Editing a nanobody against an EthD domain-containing protein

The target is an EthD domain-containing protein from Actinomycetota.

Target sequence, possibly one domain of the protein: MPQARLSVFYPAGADETFDHDYYRDVHIPLCEKLWKPADVRVDRGASGPHVAAVHITFSSREALDTALASEATAQITGDVKNYTTIVPVLQISDVVV

Starting nanobody binder, numbered sequentially along the chain: QVQLVETGGGLVQPGGSLRLSCTASGFTFYLYYMHWVRQAPGKGLEWLSSIYIAGDTTSYADSVKGRFTISRDNAKNTLYLQMNSLQPDDTAVYFCARSFIPDPFTPHAYWGQGTQVTVSS

The two are predicted to dock like this:
Amino acid sequence: MPQARLSVFYPAGADETFDHDYYRDVHIPLCEKLWKPADVRVDRGASGPHVAAVHITFSSREALDTALASEATAQITGDVKNYTTIVPVLQISDVVV
Amino acid sequence: QVQLVETGGGLVQPGGSLRLSCTASGFTFYLYYMHWVRQAPGKGLEWLSSIYIAGDTTSYADSVKGRFTISRDNAKNTLYLQMNSLQPDDTAVYFCARSFIPDPFTPHAYWGQGTQVTVSS
Repeated sequence: MPQARLSVFYPAGADETFDHDYYRDVHIPLCEKLWKPADVRVDRGASGPHVAAVHITFSSREALDTALASEATAQITGDVKNYTTIVPVLQISDVVV
Repeated sequence: QVQLVETGGGLVQPGGSLRLSCTASGFTFYLYYMHWVRQAPGKGLEWLSSIYIAGDTTSYADSVKGRFTISRDNAKNTLYLQMNSLQPDDTAVYFCARSFIPDPFTPHAYWGQGTQVTVSS
């Protein structure tokens, strides 16, 4: 079964803030602990429209959907206000390679 | 506990208007796409409208475009559907739903219990 990926992008904006240290050291470990994904890759924006992004890979689409539907998601999404004012853009993808 | 509670349904004459509300609790409302979907008697589910997280982008099914308006108040954790020019074919149970993508039929979506709208002369 193909792996599935949740990508979360944080668009740059005037007067928006993003705490990269909290994201890396607190928020991402929370996602790893509670959702137990197969892989997590965190990007700090270098050029382009986003200041940060994360790509969270699950073993299957079913695993991804189960994680998003779980009670853990309330805690994970509730933590967003602690590191950013940015409203993220989300995408679900099938992994092809 | 995640909850979505629809209110504002009822009986209305053809050509009339209703405003539906969907009150959310138990989750971080502003991080979700919100949707309205209806089910007419003996029919399948019909997606009607979606509104993006920030409330700045909306989409509508052709069947309701120009008559229905979706909006959200993130401070009140409330989703709205203003329905104008109602016709008998709009008779249905109306559901609100949340999801992380602009598709309410994704397995991770959560749906309210619905509110009945009846358009009858």

All structures here are computer models, and every effect on binding is predicted from them rather than measured.

Round 1 makes A54G/G55R in the binder's CDR2, where neither old residue keeps steady contact with the target. With these edits, the binder is predicted to hold the target much more firmly, and the variant becomes the parent. R55 rests against target P11 and G54 grazes target V87. Binder Y52 now meets target V87 and hydrogen bonds to the backbone of target P88. Glycine's flexibility may let the loop settle closer, though its share cannot be separated from arginine's.

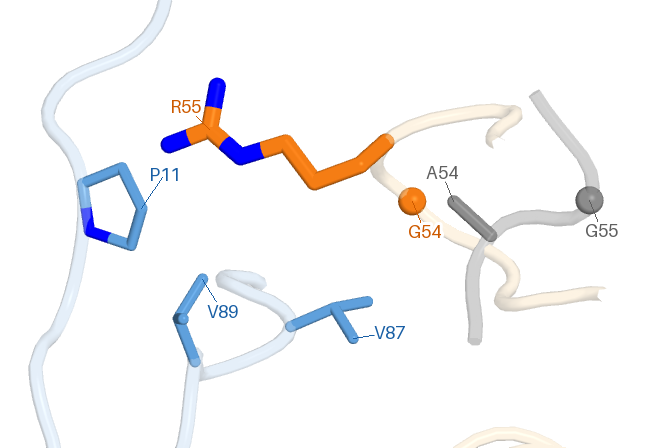
A54G/G55R near target P11, V87 and V89, with the old binder laid onto the new pose, old side chains gray, new ones orange and target residues blue. Only one of the repeated predictions is pictured each time, with dashes for its possible hydrogen bonds; only those that persist from model to model count as bonds in the text.

Round 2 tries Y30W/Y52I. Both tyrosines lie against target V87, and Y52 also bonds to the backbone of target P88. In the prediction, the pair seems to hurt binding badly, so the parent stays. W30 spreads over target V80, I86, V87 and P88, but I52 has no lasting contact. Isoleucine is shorter and has no hydroxyl, so the loss at 52 may outweigh any gain at 30.

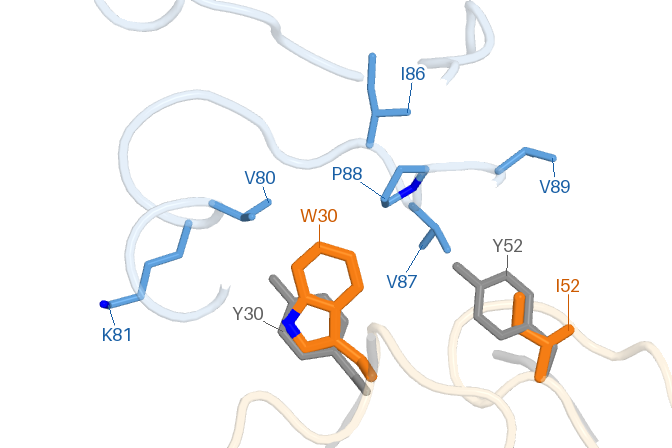
Y30W/Y52I with target V80, I86, V87 and P88.

Round 3 makes Y30W/Y32A in CDR1. Y30 touches target V87, while Y32 only brushes target T73 and T77. Applied to the parent, the pair favors predicted binding and is carried forward. W30 covers target V80 and V87, and A32 makes no steady contact. Binder T28 gains hydrogen bonds to target T77 and the G78 backbone, and binder R55 bonds to the target V87 backbone. Binder F100 loses target L68, T77 and L90. The larger ring plausibly suits the nonpolar valines, and the comparison points to Y52I as the problem in round 2.

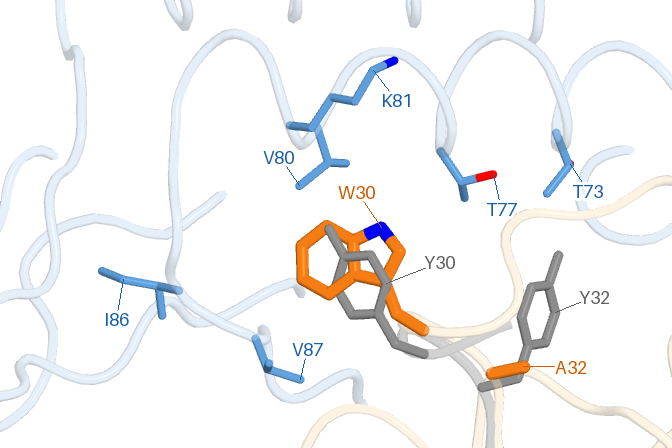
Y30W/Y32A with target T73, T77, V80 and V87.

Round 4 tries F29S/W30Y. F29 has no steady target contact, and W30 sits on target V80 and V87. With these edits, the modelled binder holds the target far less firmly, and both are dropped. No reliable pose emerges, so contacts cannot explain the result. F29 may support the loop from within, and tyrosine offers less surface than tryptophan.

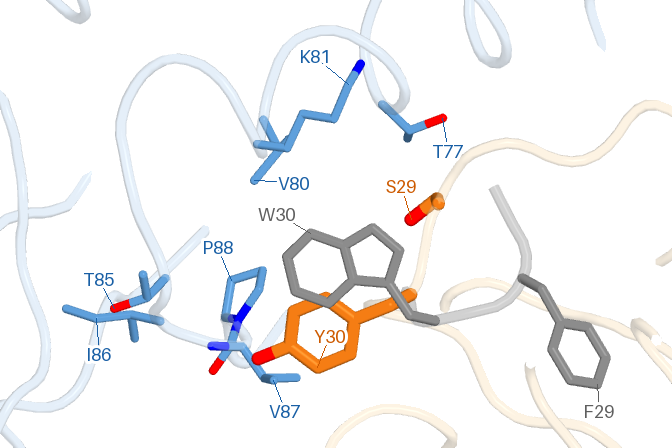
F29S/W30Y laid onto the parent's pose, near target V80, K81 and V87.

Round 5 makes G54S/R55K. G54 skims target V87, while R55 lies against that valine and bonds to its backbone. The edits seem to hurt computed binding greatly and are not kept. Neither new residue stays in contact, although binder I53 picks up target V87. Serine may restrict the turn, or lysine may fail to replace arginine's bond; this round cannot tell which matters.

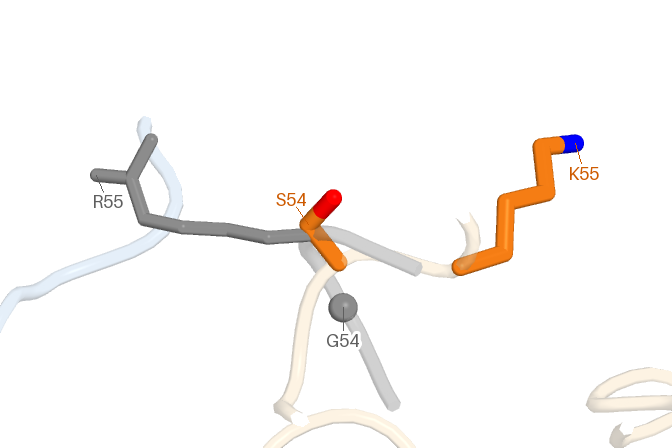
G54S/R55K, with the old binder laid onto the new pose.

Round 6 moves to CDR3 with T106S/P107G. T106 hydrogen bonds to target R61, and P107 rests on target D65 in a helix. Applied to the parent, the pair strongly disfavors predicted binding and is discarded. The binder can no longer be placed with confidence. Trading rigid proline for glycine could alter the loop's shape, though T106S may contribute.

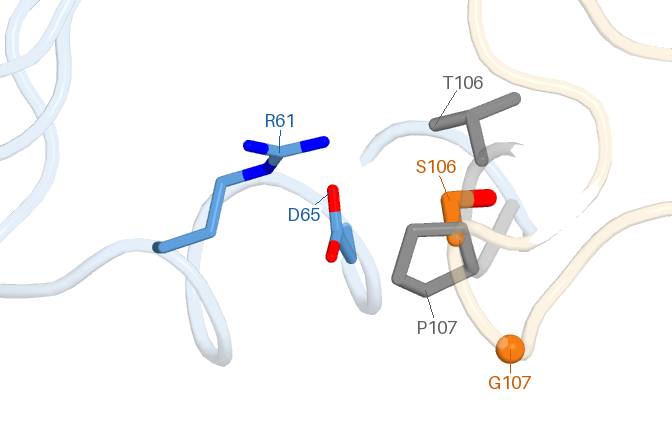
T106S/P107G with target R61 and D65.

Round 7 tries T28I/P107Y. T28 bonds to target T77 and the G78 backbone, and P107 contacts target D65. The binder's expected hold becomes much weaker, so the parent stands. The pose is too uncertain to read. Isoleucine lacks threonine's hydroxyl and tyrosine lacks proline's backbone constraint, and either loss could matter.

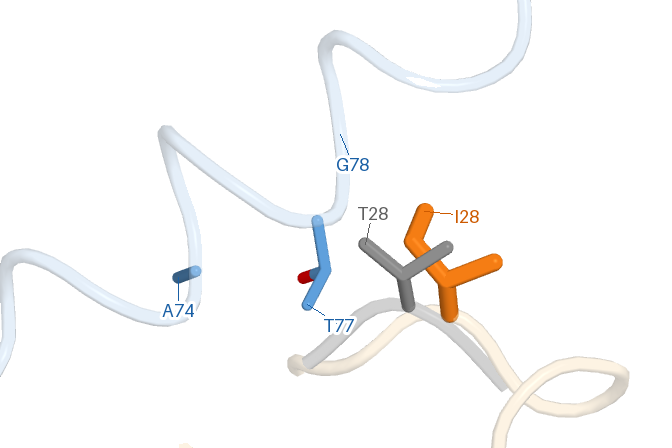
T28I beside target A74, T77 and G78.

Round 8 makes Y52V/F100L. Y52 engages target V87 and the P88 backbone, while F100 in CDR3 leans on target T73. The pair seems to hurt modelled binding and is set aside. V52 only grazes target V87, and L100 lightly touches target T73, T77 and L90. Binder I101 gains target L90, but binder T28, T106 and H108 lose their hydrogen bonds to target T77, R61 and D65, respectively. The smaller side chains probably fill these sites less well than the rings.

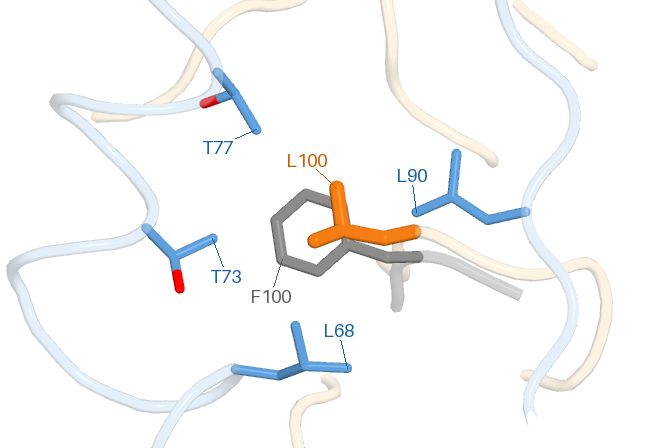
F100L among target L68, T73, T77 and L90.

Round 9 tries R55F/P107S. R55 touches target V87 and bonds to its backbone, and P107 meets target D65. Applied to the parent, these edits heavily disfavor computed binding, and neither is retained. There is no dependable pose to inspect. Phenylalanine cannot donate arginine's hydrogen bond, and losing proline may again disturb CDR3.

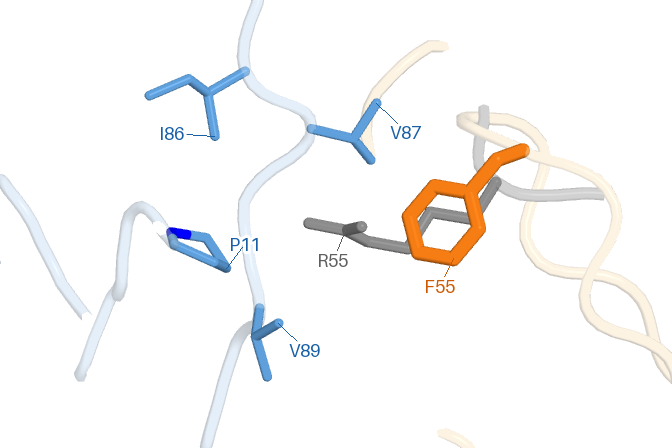
R55F laid onto the parent's pose, near target P11, I86, V87 and V89.

Round 10 makes G54A/R55D, replacing the glycine that brushes target V87 and the arginine bonded to its backbone. With this pair, the binder is predicted to grip far less firmly, and the parent is unchanged. A54 presses on target V87, but D55 finds no steady partner, and binder T28 loses target T77 and G78. Aspartate is short and cannot donate a bond to a backbone carbonyl, and the losses in CDR1 suggest a wider shift of the binder.

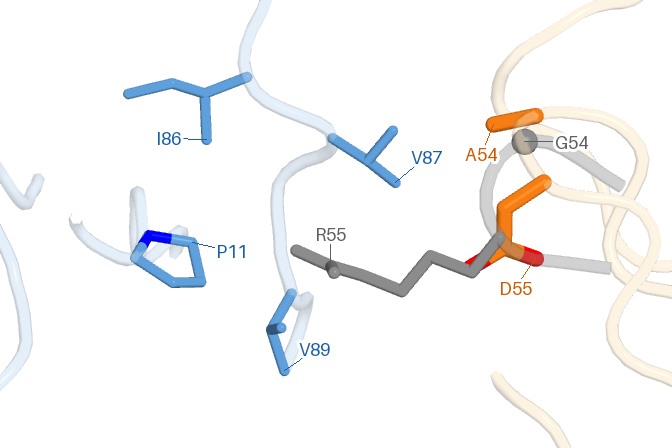
G54A/R55D with target P11, I86, V87 and V89.

Round 11 tries T28P/R55K. T28 hydrogen bonds to target T77 and the G78 backbone, and R55 to the target V87 backbone. The pair seems to help predicted binding, and this variant becomes the parent. P28 sits on target T77 and K55 on target V87, without those bonds. Binder F100 regains target T77, while binder T106 loses its bond to target R61 and binder H108 leaves target D65. The contacts do not readily explain the gain, though proline may preshape CDR1. Lysine can evidently serve at 55, which casts suspicion on G54S in round 5.

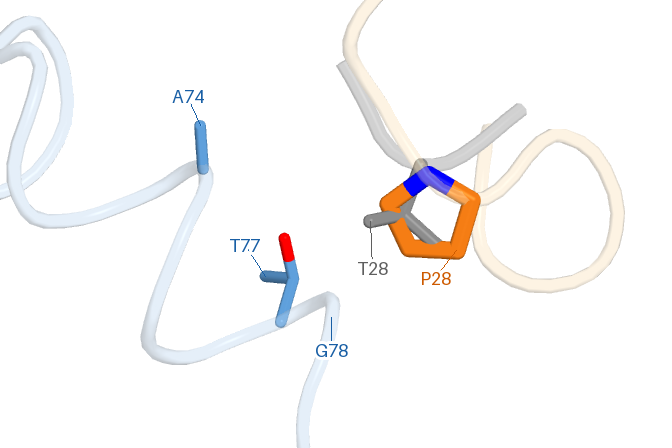
T28P beside target A74, T77 and G78.

Round 12 makes L31Q/P107Y. L31 in CDR1 nestles among target T77, V80 and P88, and P107 lies on target D65. Applied to the parent, the pair sharply disfavors modelled binding and is dropped. The binder's placement is unresolved. A polar amide probably suits leucine's largely nonpolar site poorly, but the loss of P107 could be enough by itself.

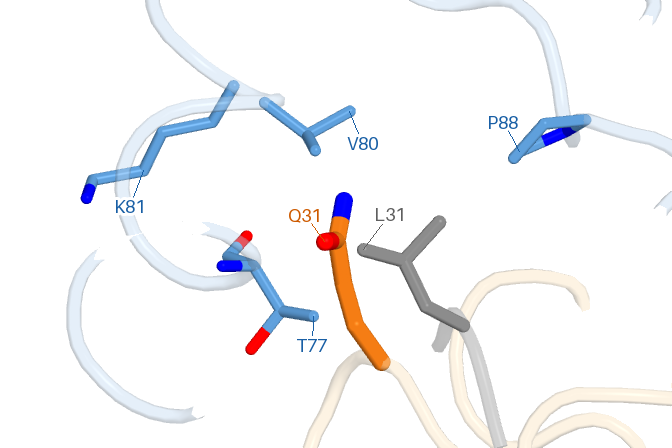
L31Q among target T77, V80, K81 and P88.

Round 13 tries P28T/F100W. P28 contacts target T77, and F100 contacts target T73 and T77. With these edits, the binder is expected to hold about as firmly as before, so the parent stays. T28 restores the bonds to target T77 and the G78 backbone, W100 keeps phenylalanine's partners, and binder H108 bonds to target D65 again. The added hydrogen bonds bring no clear benefit, perhaps because they only replace bonds to water, or because the edits offset each other.

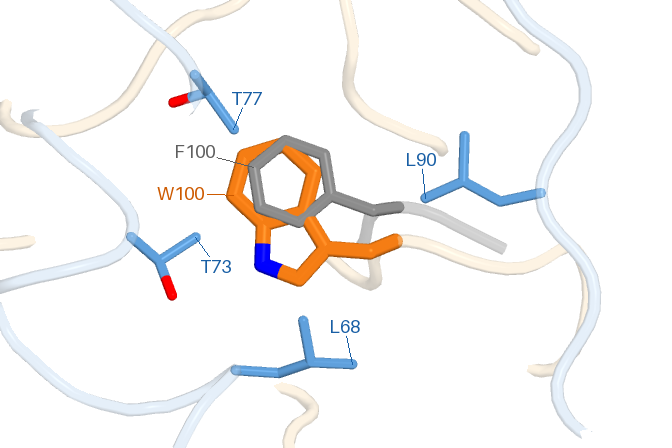
F100W among target L68, T73, T77 and L90.

Round 14 makes W30F/P107G. In this parent W30 spans target V80, K81, T85 and V87, and P107 touches target D65. The edits seem to hurt computed binding severely and are not adopted. No trustworthy pose results. A smaller ring at 30 and a looser CDR3 are both plausible causes.

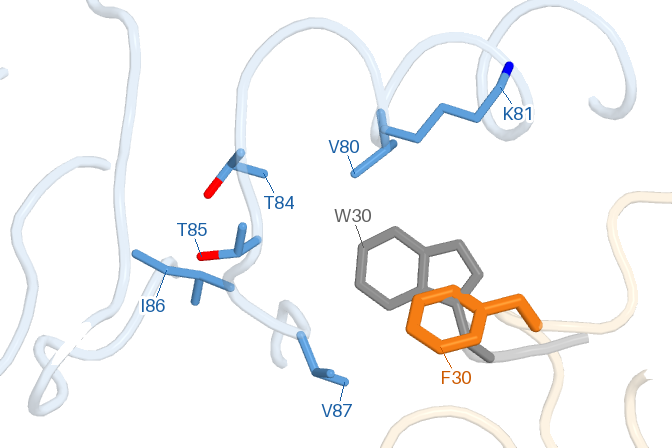
W30F with target V80, K81, T85 and V87.

Round 15 tries Y52F/P107H. Y52 lies on target V87 and bonds to the P88 backbone, while P107 sits against target D65. Applied to the parent, the pair greatly disfavors predicted binding and is discarded. The pose is again uncertain. Phenylalanine keeps the ring without the hydroxyl, but with proline also gone, the hydroxyl's worth remains unknown.

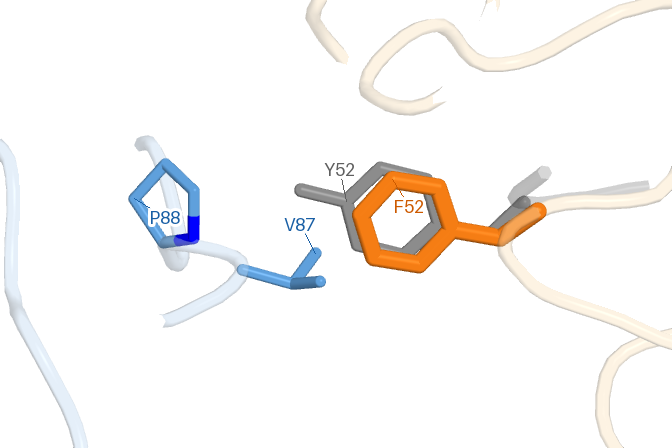
Y52F laid onto the parent's pose, beside target V87 and P88.

Round 16 makes Y52M/G54W. Y52 engages target V87 and the P88 backbone, and G54 just reaches that valine. With this pair, the modelled hold is much weaker, and the parent remains. W54 lies against target V87, but M52 has no steady contact and binder K55 loses the valine. Methionine cannot reproduce tyrosine's hydrogen bond, and the bulky tryptophan may displace its neighbors.

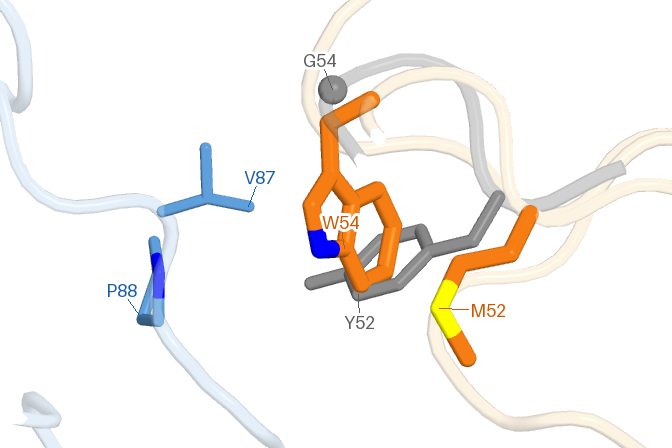
Y52M/G54W beside target V87 and P88.

Round 17 tries P28Y/W30Y. P28 rests on target T77, and W30 covers target V80, K81, T85 and V87. The pair seems to hurt predicted binding badly and is not kept. Y28 reaches target T77 and G78, but Y30 retains only target V87. Binder T106 and H108 recover their bonds to target R61 and D65, while binder F100 loses target T77. Reduced coverage at 30 is a likely cause, although P28Y may share the blame.

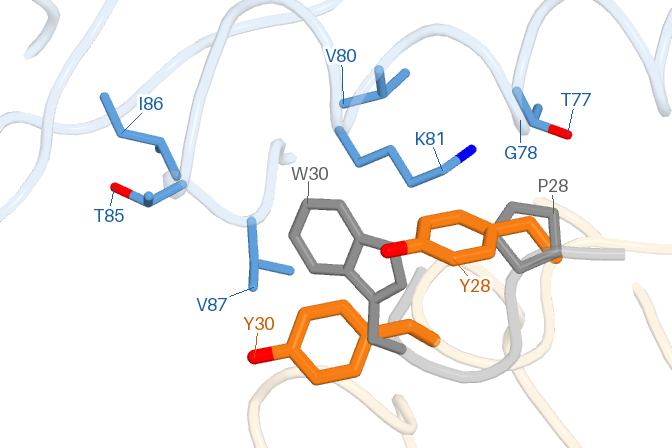
P28Y/W30Y with target T77, G78, V80, K81, T85 and V87.

The best design is the parent from round 11, carrying T28P/Y30W/Y32A/A54G/G55K relative to the start. It is predicted to bind far better than the starting nanobody, and its interface is modelled with confidence.

Final sequence: QVQLVETGGGLVQPGGSLRLSCTASGFPFWLAYMHWVRQAPGKGLEWLSSIYIGKDTTSYADSVKGRFTISRDNAKNTLYLQMNSLQPDDTAVYFCARSFIPDPFTPHAYWGQGTQVTVSS

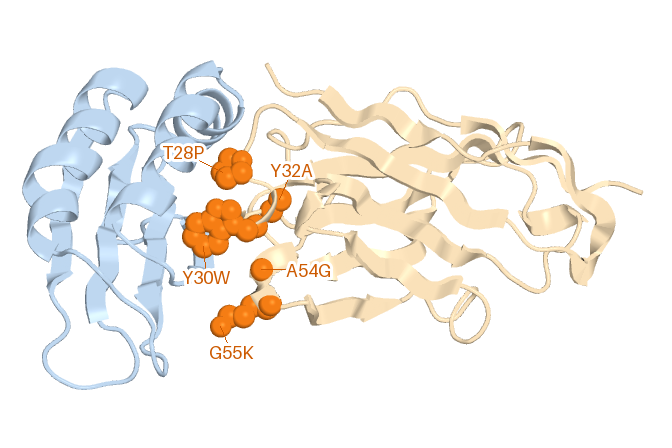
The whole final complex, with the target pale blue, the binder pale orange and side chains that differ from the start as orange spheres.

The predictions favor a binder that covers the largely nonpolar target surface around V80, V87 and P88. On the binder, that means a broad tryptophan at 30, a hydrophobic leucine at 31, and a tyrosine at 52 that can both pack and bond to the target backbone. Glycine is preferred at 54, with a long, positively charged lysine or arginine at 55. Against target T73 and T77, proline or threonine suits binder position 28 and an aromatic ring suits 100, while alanine suffices at 32. Binder P107 on target D65, I101 on target I92, and H108 on target L68 and A69 complete the interface.

The predictions argue against replacing binder P107, since every variant that does so lacks a reliable pose. They also disfavor smaller rings at 30, substitutions at 52, side chains at 54, and aspartate or phenylalanine at 55. Polar replacements at 29 and 31 are suspect too, and extra hydrogen bonds alone do not guarantee better predicted binding. All edits come in pairs, so each preference at a single position is an inference.